Fitting a minibinder to a DUF2203 family protein

A phenylalanine juts from one helix of the target, a DUF2203 family protein from Chthonomonadetes, and several side chains of an 84-residue helical minibinder gather around it. Every structure and outcome here is a prediction, with no measured affinities behind it.

Target sequence: MKPWSTPKERTMPAFRKYFTLEEARAWLPELRARFQRIHSLYAELHQLRAAFEAAQRVIHGNGSRPKDTGFEARAQELTEILRGIMEAGIEVKDVGRGLVDFPYLMDGHEVFLCWELSEDDIRYWHPIDAGYAGRVPLDG

Starting binder: MDEEIKKLLEEAEKLAKKVEEKIESGDGSEKMKPLFKELKKMFEEFYNFKKEFEELGVDANFFDDFFSENLKNFIKQFRWLLEQ

The predicted pose of the binder on its target:
């Protein structure tokens, strides 16, 4: 196994894309669908336990051969959905919450527009280095 | 991923190699081969998923329990095979 090196100290890299607020908001219906699909795929990946049990029954002669769980296909779809979001220039910060950051220029300064699934719209921003806890209302 | 998951993965890999060696030496029931083949396939698919997910660089806290629980299950099953 190849050892992981320590993570490189992060500088604020140039982002691939900066969104307008209108562009970021237009993404929300698609992001909802993609995170809903990710969460559904996650639930289905637990089929590994059933396959283990079926395989043990084959040794004892009690059951049918294990069925293909479809793990590889589901895992591939999940990672491809995440990759697609990131390739669009959106930073995924928390998969379970559906928390994302959109790179945004506010008066020439790099910030993030911040949104999660529980929120009906993009209403907050934060400095690149402050994270969710440092969110500021857009109209404040 | 934390160090616990890394240790579990290393242990699972080690045990899988031992099971393979046992089967190749002829020291197991004939039913062990198909069972190990399926478990090895599942383990390889799981490993590839974990590797691809790490390459994405997203915060994987959502998946930490999934990875930990499945690795413990693989370890349990490989240990059981070694005892047969």
């Amino acid at each position: 196994m190849k050892p992981w090196s320590t993570p490189k100290e992060r500088t604020m890299p140039a982002f691939r894309k900066y969104f307008t607020l209108e562009e970021a908001r237009a993404w929300l219906p698609e992001l909802r669908a993609r995170f809903q699909r990710i969460h559904s795929l996650y639930a289905e990946l637990h089929q590994l336990r059933a396959a283990f049990e079926a395989a043990q029954r084959v040794i004892h002669g009690n059951g049918s051969r294990p069925k293909d769980t479809g793990f590889e296909a589901r895992a591939q779809e999940l990672t491809e959905i995440l990759r697609g979001i990131m390739e669009a220039g959106i930073e995924v910060k928390d998969v379970g919450r559906g928390l994302v950051d959109f790179p945004y220029l506010m008066d020439g300064h790099e910030v993030f527009l911040c949104w999660e699934l529980s929120e009906d719209d993009i209403r907050y921003w934060h400095p690149i280095d402050a994270g969710y806890a440092g969110r500021v209302p857009l109209d404040g | 991923m934390d160090e616990e998951i890394k240790k579990l993965l290393e242990e699972a890999e080690k045990l899988a190699k031992k099971v393979e060696e046992k089967i190749e030496s002829g020291d197991g029931s004939e039913k062990m081969k198909p069972l190990f083949k399926e478990l090895k396939k599942m383990f390889e698919e799981f490993y590839n998923f974990k590797k691809e997910f790490e390459e994405l660089g997203v915060d994987a806290n959502f998946f930490d329990d999934f990875f930990s629980e499945n690795l413990k299950n693989f370890i349990k099953q490989f240990r059981w095979l070694l005892e047969q």

That phenylalanine is the target's F52. Nearby, the target's Y42, L45, F71 and L82 extend a largely hydrophobic surface, which the binder covers with its second and third helices and the loop between them. Each trial mutates the best design so far and is compared with it. Residues are the binder's unless identified as the target's.

Trial 1. F49->R, in the second helix, weakens predicted binding. F49 rests against the target's L45, F71, A75 and T79, while the arginine variant cannot be placed with confidence. A charged side chain probably suits this mostly nonpolar patch poorly, and F49 stays.

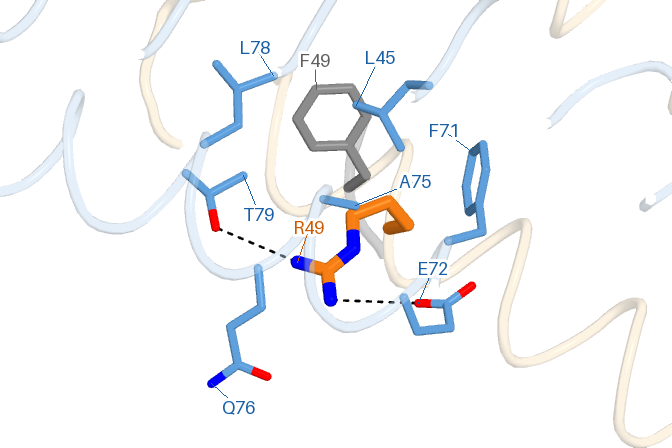
F49->R near the target's L45, F71, A75 and T79, with the old side chain gray, the new one orange and target residues blue. Throughout, dashed lines are the polar contacts of just the one model drawn; the text follows the consensus of the predictions, so the two can differ.

Trial 2. M42->H/F66->E is strongly disfavored by the calculation. M42 lies against the target's F52, and F66, in the third helix, sits among the target's Y42, L45, H46 and F71. No reliable complex emerges. Both mutations put polar groups at hydrophobic contacts, so either could be responsible, and neither is kept.

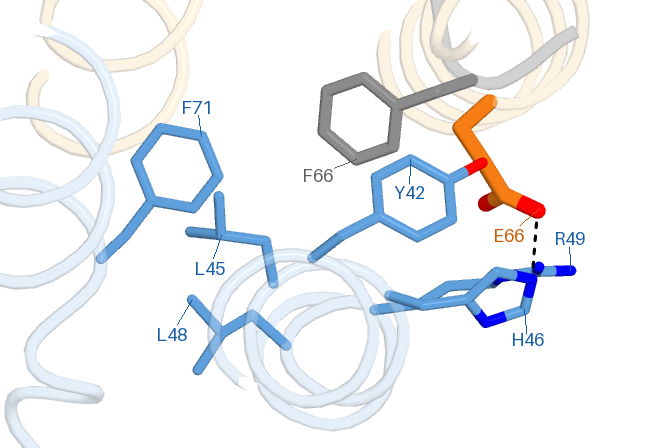
F66->E beside the target's Y42, L45, H46 and F71.

Trial 3. With M32->L/F62->Y, the modelled interaction gets stronger. Y62 keeps the phenylalanine's contacts with the target's Y42, V95 and G96, reaches the target's H39, and adds a backbone hydrogen bond with the target's Y42. Position 32 makes no lasting contact before or after. That points toward the tyrosine, though the mutations are not tested separately. Both carry forward.

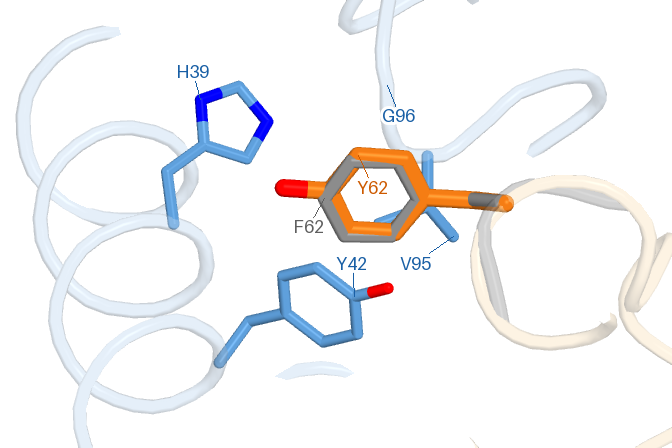
F62->Y among the target's H39, Y42, V95 and G96.

Trial 4. Predicted affinity is much lower for F49->L/F63->Y, and the pair is dropped. Leucine removes the ring that meets the target's L45 and F71, while tyrosine adds a hydroxyl to one that meets the target's Y42 and L78. Lost packing or a buried polar group could explain this, but the binding geometry is too uncertain to tell.

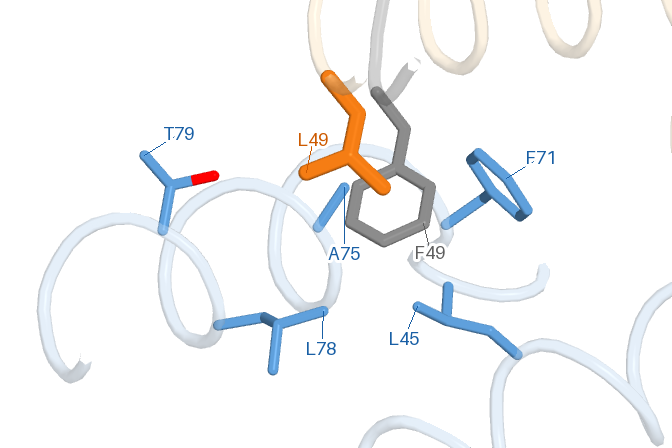
F49->L facing the target's L45, F71, A75, L78 and T79.

Trial 5. Q77->L/W80->Q, late in the third helix, makes predicted binding much stronger. Q77 touches the target's F52 and hydrogen bonds to its Q56; leucine packs against both and also its A55. W80 only grazes the target's Q56 and H60, whereas Q80 takes over the hydrogen bond to Q56 and leans on the target's I59. Elsewhere, P34, L39 and N70 gain contacts. The pair appears to sort hydrophobic and polar groups into better places, and both are kept.

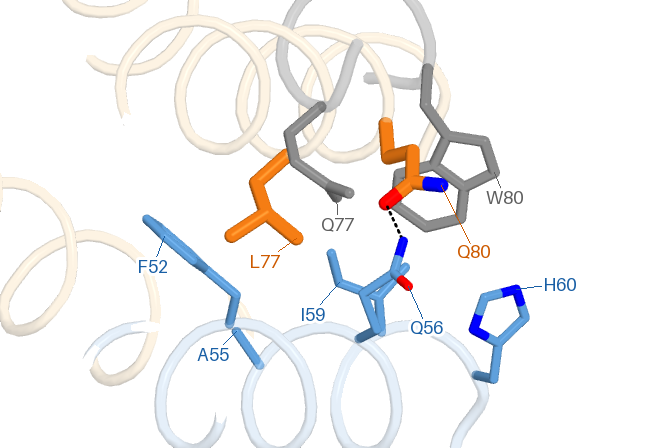
Q77->L/W80->Q along the target's F52, A55, Q56, I59 and H60.

Trial 6. N70->V is favored by the calculation and joins the design. Asparagine and valine both touch the target's L48 and F52, so the likely benefit is a nonpolar side chain replacing an amide between hydrophobic neighbors. The gain comes despite L39 losing contact with the target's A55.

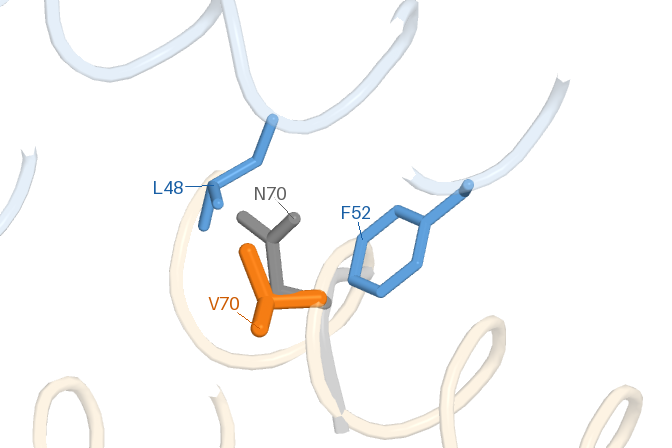
N70->V against the target's L48 and F52.

Trial 7. P34->E/F46->V leaves predicted affinity about the same. Position 34 holds no consistent contact in either form, and V46 still touches the target's F71, suggesting that a ring is dispensable there. K31 and L32 pick up contacts around the target's V58 and I59 without a net benefit. Neither mutation is adopted.

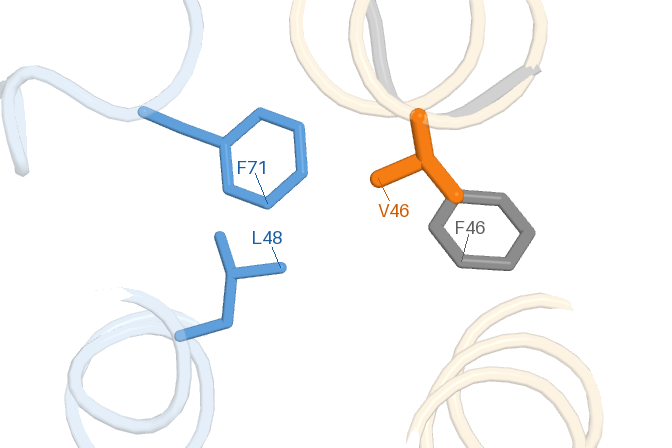
F46->V near the target's L48 and F71.

Trial 8. The modelled interaction gets weaker with F66->I. Isoleucine still meets the target's Y42, L45 and H46 but no longer reaches its F71, and the binder's E52 loses a hydrogen bond to the target's T79. Hydrophobicity alone seems insufficient where the longer ring spans the site, so F66 remains.

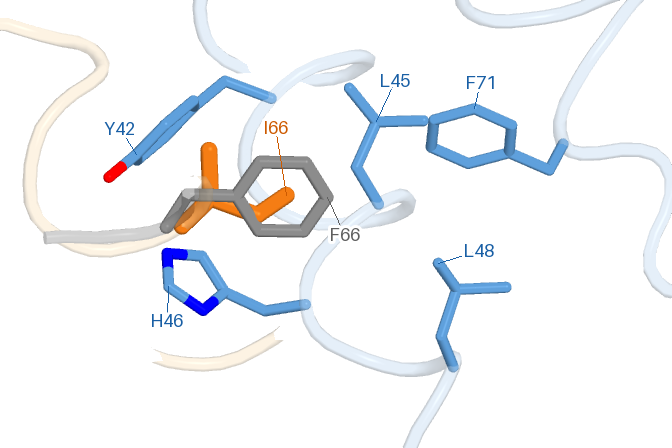
F66->I among the target's Y42, L45, H46, L48 and F71.

Trial 9. P34->E by itself makes no appreciable difference to predicted binding. Neither residue engages the target consistently, although L32 again gains a contact with the target's I59. The position looks tolerant, and the proline stays.

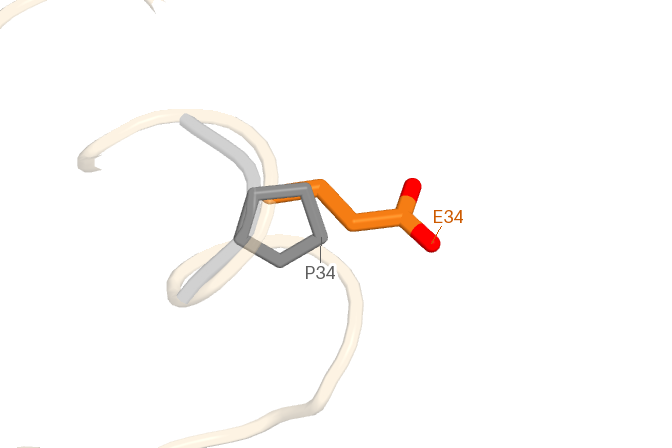
P34->E, with no target residue close enough to be drawn.

Trial 10. For E38->Q/F53->I/V58->M/D59->N, predicted affinity is higher. In the loop, M58 keeps valine's contacts with the target's M86 and V92 and extends to its L82 and V95. I53 largely gives up the target's L82, which F63 now touches. Q38 trades a salt bridge with the target's R65 for hydrogen bonds to that residue and the backbone of the target's P66. N59, like the aspartate, only brushes the surface. Methionine's reach is a plausible contributor, but no mutation is isolated, and all four carry forward.

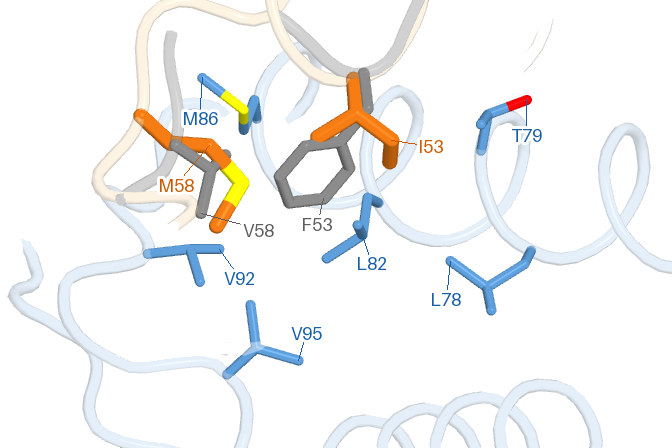
V58->M and F53->I near the target's L78, L82, M86, V92 and V95.

Trial 11. The calculation is essentially indifferent to K31->E/E52->D. Position 31 has no stable target partner with either charge. E52 skims the target's T79 and R83, and D52 settles against T79. Meanwhile, E69 gains packing with the target's R49 and Q38 loses its hydrogen bond to the target's R65. The best design so far is unchanged.

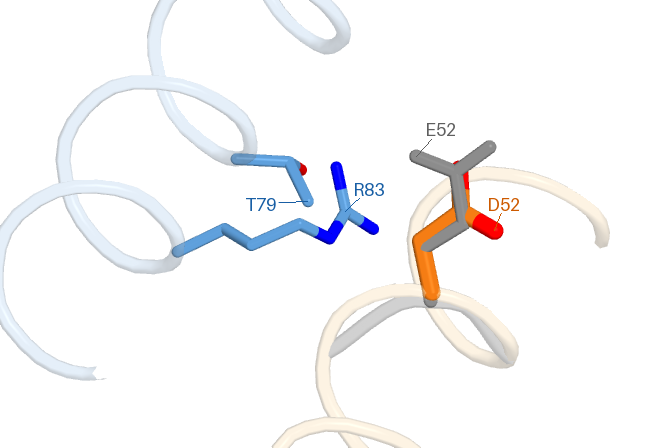
E52->D beside the target's T79 and R83.

Trial 12. L35->Y/E45->Y/F66->T/Q80->W makes predicted binding far weaker, with no trustworthy arrangement of the complex. Tyrosine may crowd L35's place among the target's A55, V58, I59 and P66. The set also replaces E45 beside the target's F71 and E72, strips the ring from position 66, and restores tryptophan near the target's Q56. Trial 8 makes F66->T a suspect, but the effects cannot be separated. All are discarded.

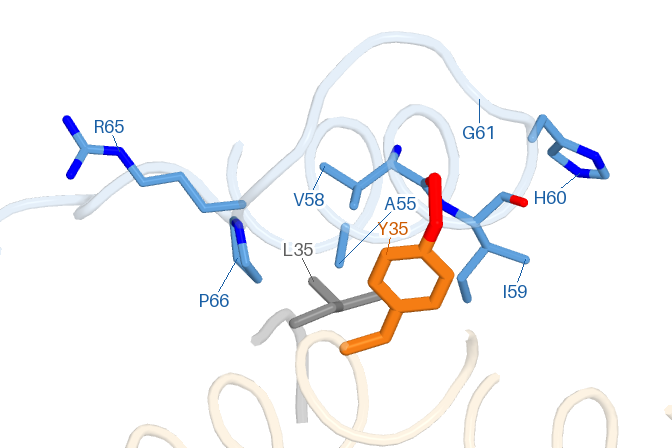
L35->Y near the target's A55, V58, I59, R65 and P66.

Trial 13. With F49->W, the modelled interaction holds roughly steady. Tryptophan preserves packing on the target's L45, F71 and A75 and adds hydrogen bonds to its T79 and the backbone of A75, while E45 loses touch with the target's F71. The patch evidently accepts a larger ring, but the extra bonds bring no clear gain, and F49 is retained.

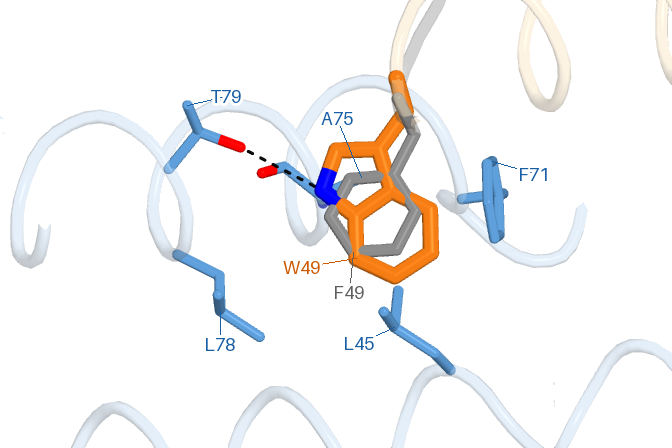
F49->W among the target's L45, F71, A75, L78 and T79.

Trial 14. The calculation heavily disfavors L35->Q/F49->M/L56->F/F74->L. Q35 hydrogen bonds to the backbone of the target's V58 and I59 but gives up packing on its A55 and P66. M49 loses the target's F71, and L74 lets go of the target's F52. F56 meets the target's L82, R83 and M86, just as leucine does. New polar contacts, including a salt bridge from E52 to the target's R83, apparently cannot offset the scattered packing losses. Nothing is kept.

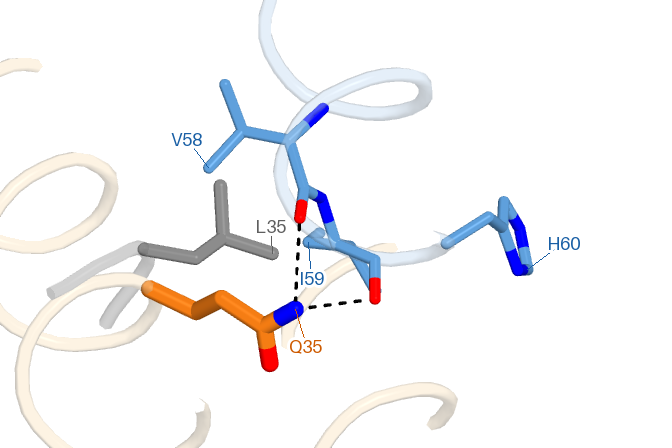
L35->Q by the target's V58, I59 and H60, with the old binder laid onto the new pose.

Trial 15. Predicted affinity is little changed by E69->D/K76->M. The shorter aspartate loses E69's salt bridge with the target's R49, while M76 packs against the target's Q56, which lysine hardly reaches. The effects may cancel or both be small, and the pair is set aside.

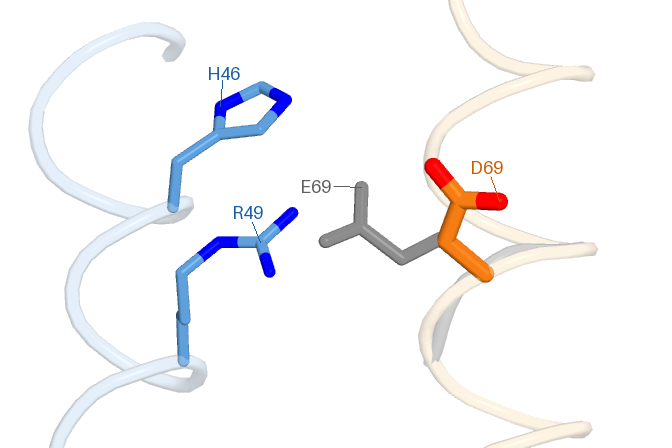
E69->D near the target's H46 and R49.

Trial 16. E45->G/F49->V gives weaker predicted binding and is not adopted. Glycine removes a negative charge near the target's E72 but also most of the packing there and on the target's F71. V49 keeps the target's F71 and A75 but misses its L45, and M42, L56 and V70 each lose a contact. Smaller side chains probably underfill the site, and glycine may also loosen the helix.

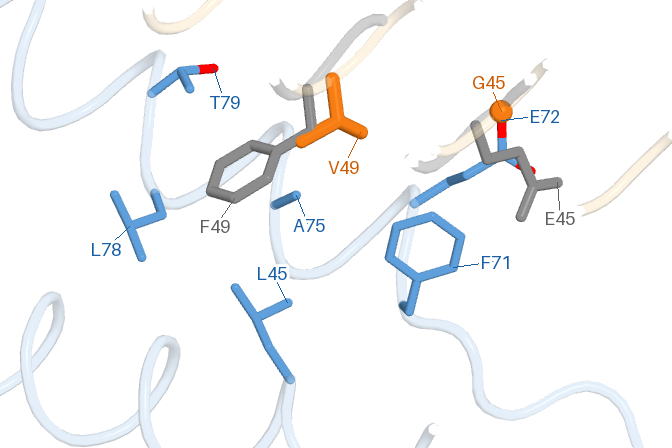
F49->V and E45->G facing the target's L45, F71, E72 and A75.

The best design overall comes from trial 10 and carries M32->L/E38->Q/F53->I/V58->M/D59->N/F62->Y/N70->V/Q77->L/W80->Q. Its predicted binding is far stronger than the starting binder's, and its interface is modelled with confidence.

Final binder: MDEEIKKLLEEAEKLAKKVEEKIESGDGSEKLKPLFKQLKKMFEEFYNFKKEIEELGMNANYFDDFFSEVLKNFIKLFRQLLEQ

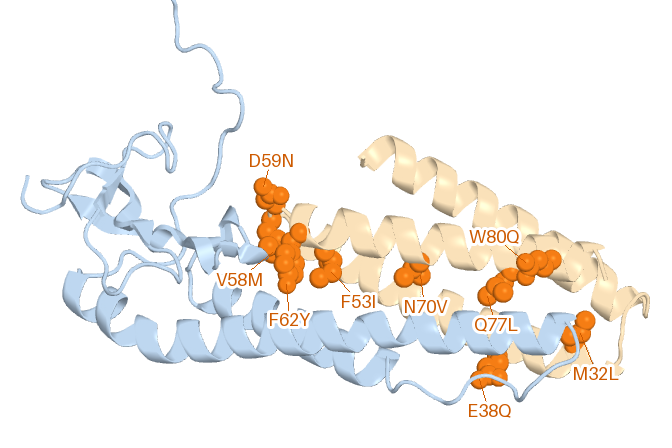
The final complex, with the target pale blue, the binder pale orange and side chains that differ from the start as orange spheres.

For this target, the predictions favor broad hydrophobic coverage anchored by aromatic rings. They prefer phenylalanine or tryptophan at binder position 49 and phenylalanine at 66, both against the target's L45 and F71, with Y62 and F63 beside the target's Y42. Around the target's F52, the favored design places nonpolar M42, V70, F74 and L77, with valine's advantage over asparagine shown on its own. L35 covers the target's V58 and I59, while L56 and the long M58 cover its L82 and M86. Glutamines at 38 and 80 suit the edges, although these, like Y62, L77 and M58, arrive only in combinations.

The predictions argue against a positive charge at 49 and against giving up the ring at 49 or 66: every variant that does so fares worse. Positions 31, 34, 46 and 52 look more forgiving, and extra hydrogen bonds or salt bridges appear to be a poor trade for lost hydrophobic packing.